A binder at this site must satisfy the backbone hydrogen bonds of a strand edge while covering a greasy surface interspersed with polar groups. The target is an EF-hand domain-containing protein from Schistosomatidae, and the 93-residue minibinder meets it mainly through a short strand and its third helix. All structures and binding changes here are computed predictions, not observations.

Target sequence: MLEEFIKAYLHVCSDGDLVAERHELVDYCKKKNLDQNLVQQWIDRFDVDKDDQITIEEFCRALGLNQSEMCVEKIQRSKVNVASTPKPSKDFEIILSKMSPQAEYDITEHVRELMGDLKEFKQSEIKEISNKLKQYLDETYDRVWQVIILNGSYCMNFSHEPFKALHFKYGPNIFLLWRTPKG

Starting binder: GGSRVFSSPKEMYEYFYKELQKDLKRVEKAEKENKDDPEKSRLYKIQKSLVEDALEAAEERLKKGGDDNPLEFIGKIMFYQYMFAAIERLLNQ

Predicted starting complex, target first:
Amino acid sequence: MLEEFIKAYLHVCSDGDLVAERHELVDYCKKKNLDQNLVQQWIDRFDVDKDDQITIEEFCRALGLNQSEMCVEKIQRSKVNVASTPKPSKDFEIILSKMSPQAEYDITEHVRELMGDLKEFKQSEIKEISNKLKQYLDETYDRVWQVIILNGSYCMNFSHEPFKALHFKYGPNIFLLWRTPKG
Amino acid sequence: GGSRVFSSPKEMYEYFYKELQKDLKRVEKAEKENKDDPEKSRLYKIQKSLVEDALEAAEERLKKGGDDNPLEFIGKIMFYQYMFAAIERLLNQ
């Protein structure tokens, strides 16, 4: 399963050496009670050099990811002084954020501008807002963004595997924003 | 297309079920057209597996009436879209 491989790779490489060795992947599977035959499947799929290691370059190349995007998420969180960055308006309830505090603030402020005060909107008005929000994200934070606005109230703690994402509640709506690589 | 508005989780599951079916047909056609290229054929098989896993997730939620919490499903869609697009980019290199 690719989802499990991504989780394993990111966990094993979380200490910053950026190379996943076979034995580290085996240890991960043991700790998570996963089928250890998954490790051979991952090595068969992604180890281009056949050295029982999966480098960040091999991971990114095989998955079409920009290597800097994975590193940037980690660096942005460590570099930003949270105390000096404005927080989103109290009208926003952040559900998940894989964005810098500055981007989080800027995006929520843009949504507030698009929607104004929390008022009822026609379906056509919400659709227009979703289109404008996607345009803003694609122009400001590199393409390709996916935008869903869903009526309702839901709670859940997502895991950390999506690379660029921001989910929040504003008024009666949940905004689900995430970026995919260019196709 | 990449922005959508839904009034219920069921509408969202139905939307993605249809979109994933289109993706599956496209991948199956591409796999058939590239049978003589082992590297591309392998990548298309991975894409097909991704689509099939995401379709199963949508079908399971629709079978249960489509009223359950949508956020776990969106998490699966985010992984699917990310991985599918990443492989697509690799296929186009």
């Amino acid at each position: 399963m690719l989802e499990e491989f991504i989780k394993a790779y990111l966990h094993v490489c979380s200490d910053g050496d950026l190379v996943a060795e076979r034995h580290e992947l085996v240890d991960y599977c043991k700790k998570k009670n996963l089928d250890q035959n998954l490790v051979q499947q991952w090595i068969d799929r992604f180890d281009v050099d056949k050295d029982d290691q999966i480098t960040i370059e091999e991971f990114c190349r095989a998955l079409g990811l920009n290597q800097s995007e994975m590193c940037v998420e980690k660096i942005q969180r460590s570099k930003v002084n949270v105390a000096s960055t404005p927080k989103p308006s109290k009208d926003f309830e952040i559900i998940l954020s894989k964005m810098s505090p500055q981007a989080e603030y800027d995006i929520t402020e843009h949504v507030r501008e698009l929607m104004g005060d929390l008022k009822e909107f026609k379906q056509s008005e919400i659709k227009e807002i979703s289109n404008k929000l996607k345009q803003y994200l694609d122009e400001t934070y590199d393409r390709v963004w996916q935008v869903i606005i869903l009526n309702g109230s839901y709670c859940m703690n997502f895991s950390h595997e999506p690379f660029k994402a921001l989910h929040f509640k504003y008024g009666p709506n949940i905004f689900l924003l995430w970026r995919t690589p260019k196709g | 297309g990449g922005s959508r508005v839904f009034s219920s989780p069921k509408e969202m599951y139905e939307y993605f079920y249809k979109e994933l079916q289109k993706d599956l047909k496209r991948v199956e056609k591409a796999e058939k057209e590239n049978k003589d290229d082992p590297e591309k054929s392998r990548l298309y098989k991975i894409q097909k597996s991704l689509v099939e896993d995401a379709l199963e997730a949508a079908e399971e939620r629709l079978k249960k009436g489509g009223d359950d919490n949508p956020l776990e499903f969106i998490g699966k869609i985010m992984f699917y879209q990310y991985m599918f697009a990443a492989i697509e980019r690799l296929l186009n290199q």

## Variant 1: L71->Y + Y82->L

In the binder's third helix, L71 touches target Y154, M156 and L176, while Y82 lies against target F163, T180 and P181. The pair is predicted to be damaging, and the starting design remains the running best. Y71 hydrogen-bonds to target H167, but L82 retains only F163. Reduced coverage at 82 may contribute, although neither replacement is isolated.

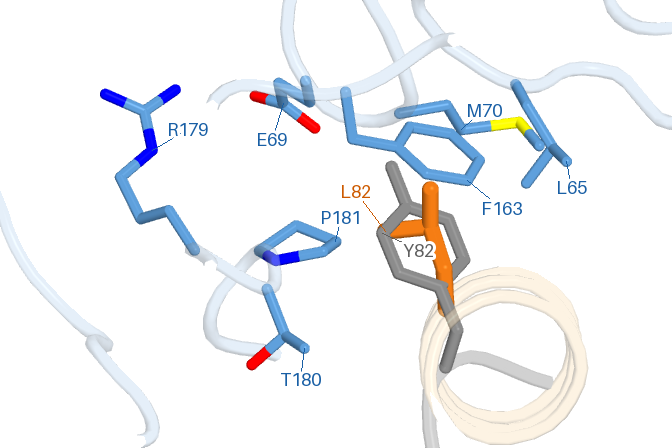
Binder Y82->L near target F163, T180 and P181, with the old side chain gray, the new one orange and target residues blue. Throughout, dashed lines are the polar contacts of just the one model drawn; only those that persist from model to model count as bonds in the text.

## Variant 2: M78->Q

Binder M78, on the same helix, rests against target H167 and W178. Predicted binding is stronger, and this becomes the running best. Q78 keeps W178, reaches target F163 and hydrogen-bonds to H167. Glutamine is about as long as methionine, and its amide probably suits the histidine better.

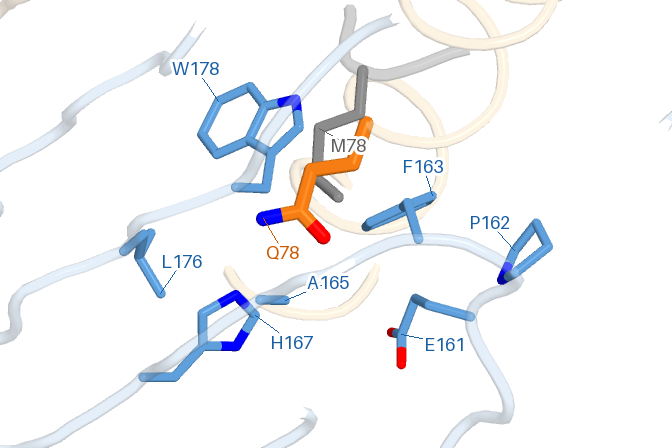
Binder M78->Q near target F163, H167 and W178.

## Variant 3: L90->Q

Near the end of that helix, binder L90 touches target L63. The replacement is predicted to be neutral and is not kept. Q90 hydrogen-bonds to the backbone of target G64 and N66, perhaps offsetting the lost hydrophobic contact.

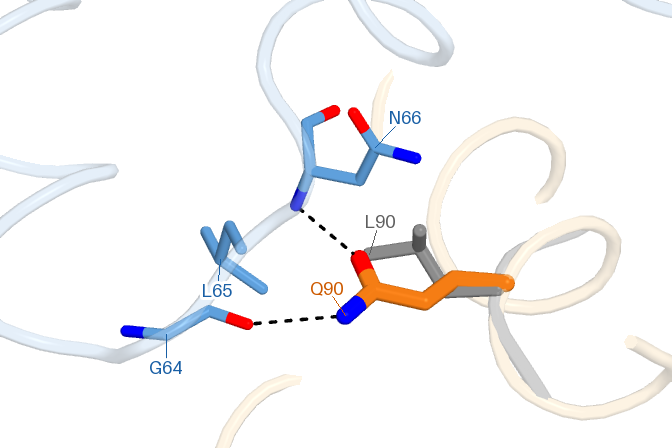
Binder L90->Q near target G64, L65 and N66, with the old binder overlaid on the new pose.

## Variant 4: Y82->D

In the running best, binder Y82 contacts target L65, E69, F163 and P181. Aspartate is computed to be unfavorable and is dropped. D82 forms a hydrogen bond to target H160 but gives up all four contacts. A short, charged side chain is probably a poor substitute for a ring on this largely nonpolar patch.

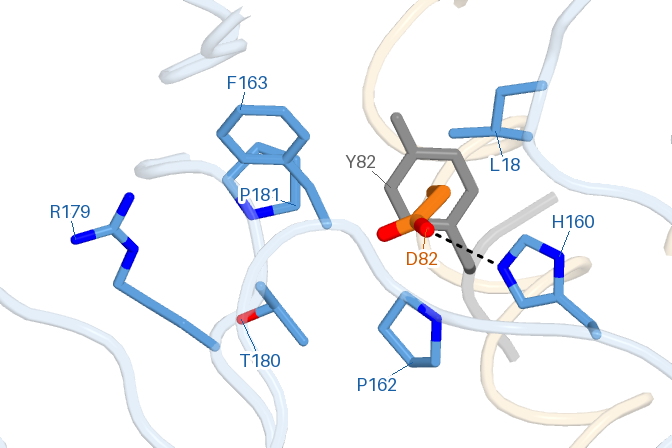
Binder Y82->D near target H160, F163 and P181.

## Variant 5: G2->N + S3->T

Binder G2, just before the strand, pairs with the backbone of target V147. Binder S3 hydrogen-bonds to target K127 and N131 and touches S130, K134 and V147. The pair is predicted to be tolerated, with essentially no change, and the running best stands. N2 adds contacts with target K134 and Q146, and T3 adds hydrogen bonds to K127 and S130. These may bring little because water competes for such polar groups.

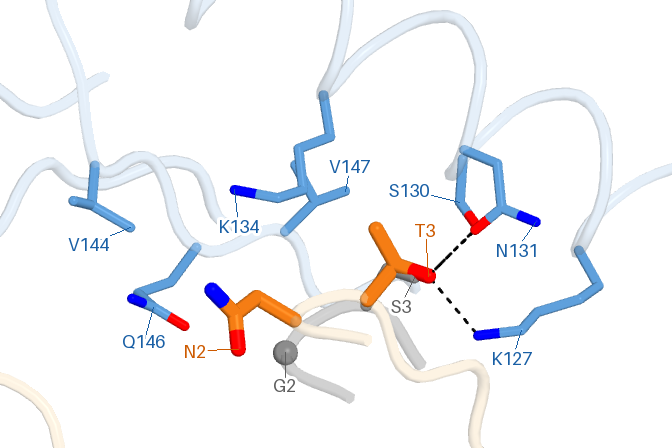
Binder G2->N + S3->T near target K127, S130, N131, K134 and V147.

## Variant 6: F6->K + F16->Y

Binder F6 in the strand and F16 in the first helix both press on target I148, and F6 also pairs with the backbone of target I149 and N151. Predicted binding is far weaker, so the pair is discarded. The modelled pose is too uncertain to assign contacts. Adding a charge and a hydroxyl around the nonpolar I148 is a plausible cause, but their effects cannot be separated.

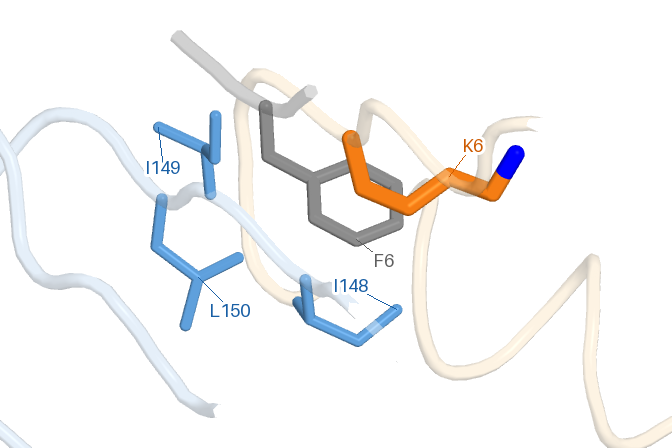
Binder F6->K near target I148, I149 and L150.

## Variant 7: R4->Y + S7->Q

Binder R4 pairs with the backbone of target V147 and I149, with its positive charge close to target K127. Binder S7, in the following loop, only grazes target Q123 and N151. This variant is predicted to be advantageous and becomes the running best. Y4 preserves the pairing and leans on target I148, while Q7 hydrogen-bonds to Q123. Relieved repulsion, added packing and the new bond could each contribute.

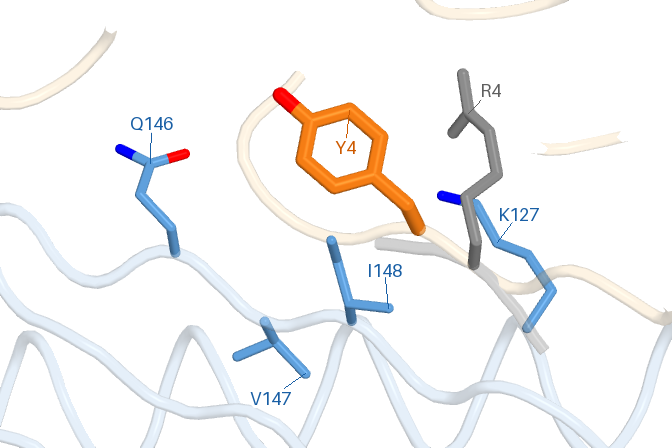
Binder R4->Y near target K127, V147 and I148.

## Variant 8: V5->E + F6->R

In the binder strand, V5 sits against target I126 and K127, and F6 covers target I148. The combination is predicted to be severely deleterious and is rejected. No reliable pose emerges. Both replacements put charges beside isoleucines, where shedding water is probably costly. As in variant 6, the loss of F6 is not tested alone.

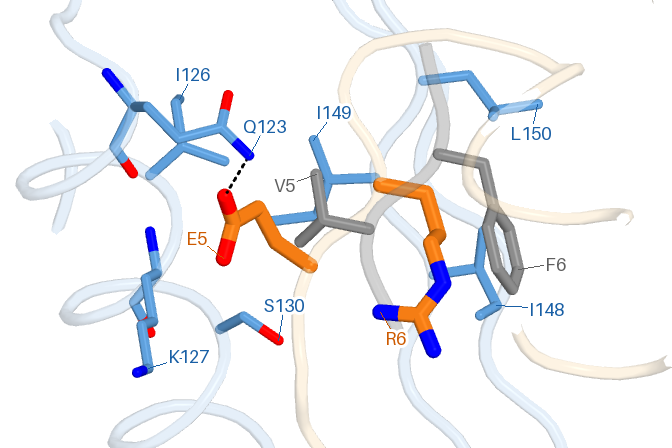
Binder V5->E + F6->R near target I126, K127 and I148.

## Variant 9: E72->D + R89->D

On the third helix, binder E72 makes only marginal contact with target S14 and D15. Binder R89 forms a salt bridge with target E69 and touches K182 and G183. The pair is computed to be strongly unfavorable, leaving the running best unchanged. D72 remains peripheral, whereas D89 places a negative charge near E69. Turning attraction into repulsion is the likelier cause, though it is not isolated.

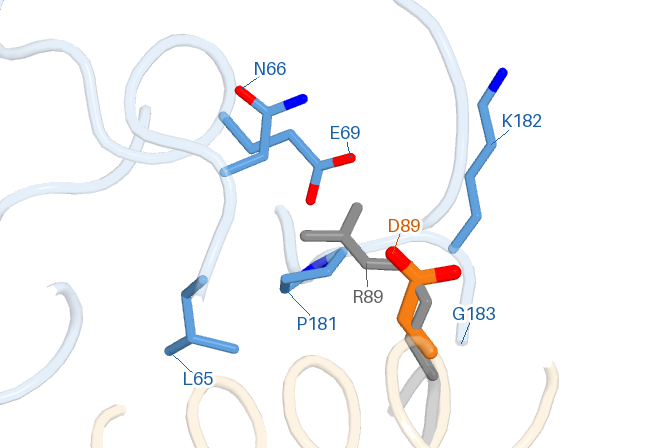
Binder R89->D near target E69, K182 and G183.

## Variant 10: Y4->F + M83->L

Binder Y4 pairs with the target strand and touches I148, while binder M83 in the third helix contacts target F59, C60 and L65. Predicted binding is much weaker, and neither replacement is kept. F4 retains the tyrosine's contacts and adds target Q146, but L83 meets target I6 and L10 instead. Branched leucine may fit less well than flexible methionine, although the missing hydroxyl at 4 could also matter.

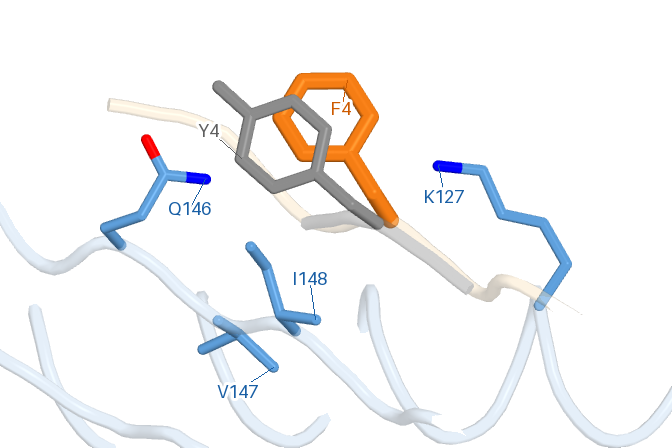
Binder Y4->F near target Q146, V147 and I148.

## Variant 11: Y82->M

Binder Y82 now hydrogen-bonds to the backbone of target E69 and M70 and contacts both, along with F163 and P181. Methionine is predicted to be highly damaging and is discarded. M82 keeps only F163 and P181. Together with the leucine and aspartate variants, this suggests that the site needs tyrosine's broad ring, and possibly its hydroxyl.

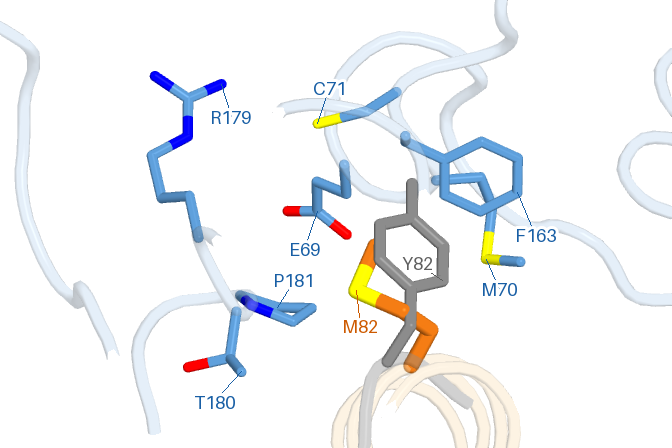
Binder Y82->M near target E69, M70, F163 and P181.

## Variant 12: A85->S

About a turn further along, binder A85 rests on target P181. Serine is computed to be unfavorable, so alanine stays. S85 still touches P181, and binder M83 loses target L65. The contacts explain little, but a hydroxyl may be poorly suited to the nonpolar proline ring.

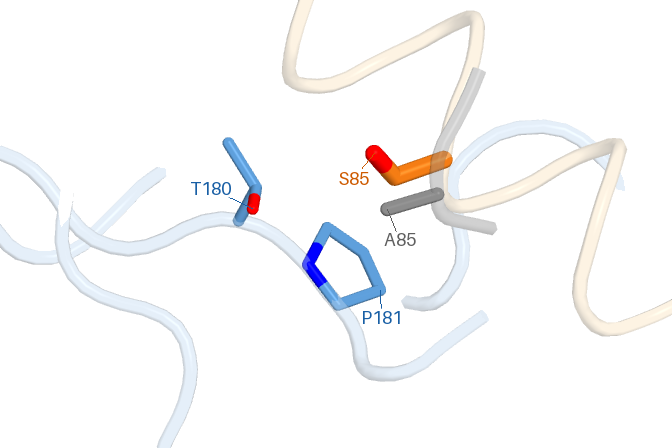
Binder A85->S near target T180 and P181.

## Variant 13: G2->N + L71->S

Binder G2 pairs with the backbone of target V147, and binder L71 now touches target M156 and F158. The combination is predicted to be beneficial and is carried forward as the running best. N2 loses the pairing and only brushes the target. S71 keeps M156 and hydrogen-bonds to the backbone of target N157. A small polar residue may suit this target loop, but the gain cannot be assigned to either replacement alone.

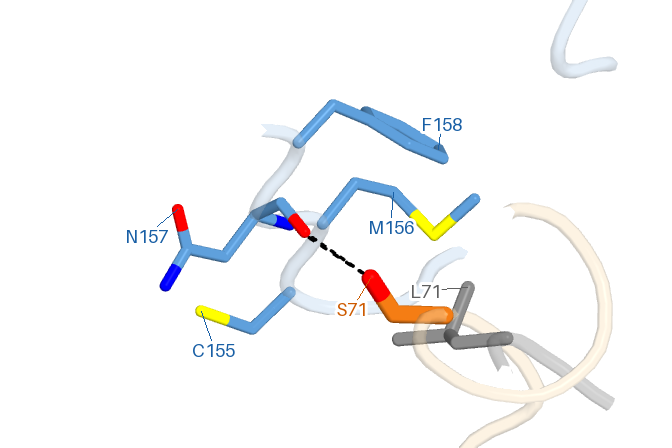
Binder L71->S near target M156, N157 and F158.

## Variant 14: N69->D + F79->D

Binder N69, just before the third helix, hydrogen-bonds to the backbone of target C155, while F79 within the helix touches target I56. Predicted binding is weaker, and the pair is dropped. The binder shifts, D69 loses its hydrogen bond and D79 bonds to target H160. Binder Q78 and Y82 lose target F163, and the R89 salt bridge breaks. These dispersed losses probably outweigh the new bond.

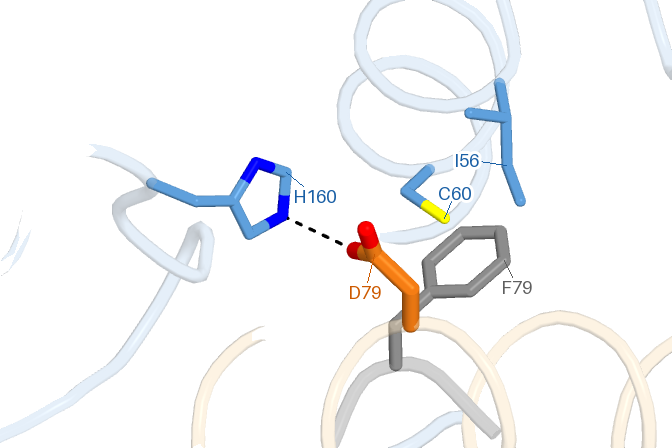
Binder F79->D near target I56, C60 and H160.

## Variant 15: V5->L + E88->I

Binder V5 in the strand contacts target I126 and K127, and E88 in the third helix touches target G183. The variant is predicted to be deleterious and is not adopted. L5 meets target Q123, I126 and I149, while I88 still touches G183. These contacts offer no clear explanation, though valine's stronger preference for strands may matter.

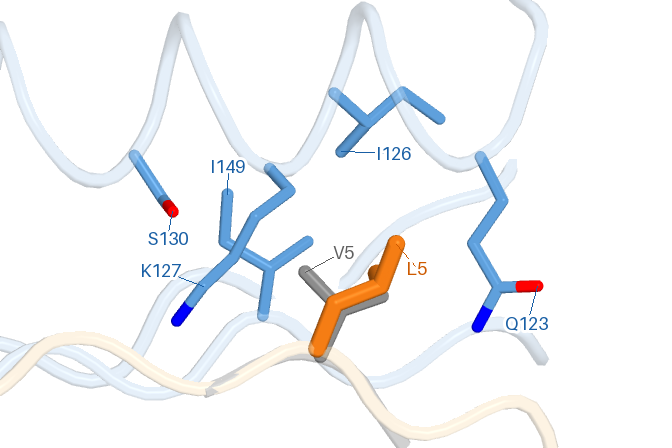
Binder V5->L near target Q123, I126, K127 and I149.

## Resulting design

The best design overall is variant 13, which carries G2->N + R4->Y + S7->Q + L71->S + M78->Q. Its predicted binding is far stronger than that of the starting design, and its modelled interface is confident.

Final binder: GNSYVFQSPKEMYEYFYKELQKDLKRVEKAEKENKDDPEKSRLYKIQKSLVEDALEAAEERLKKGGDDNPSEFIGKIQFYQYMFAAIERLLNQ

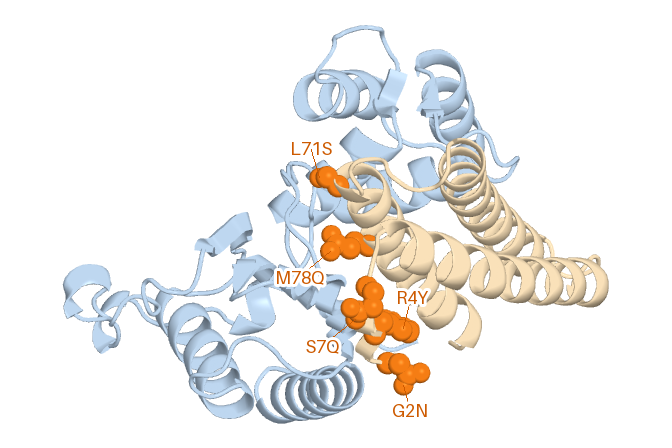
The final complex, with the target pale blue, the binder pale orange and side chains that differ from the start as orange spheres.

## What the predictions favor

The predictions favor a binder strand paired with target V147, I149 and N151. Aromatic residues at binder positions 4, 6 and 16 cover target I148, and valine at 5 meets target I126. Variants that put charges at 5 or 6 lose a dependable pose.

Along the third helix, the clearest preferences come from single replacements: glutamine at binder 78 for target H167, tyrosine at 82 for target F163 and P181, and alanine at 85 against P181. Paired replacements give less direct support to binder N69 and S71 bonding to the target backbone at C155 and N157, to F79 and M83 on target I56 and F59, and to R89 opposite target E69.

The predictions argue against smaller side chains at binder 82, a negative charge facing target E69, and trading hydrophobic contacts in the middle of the helix for an isolated hydrogen bond.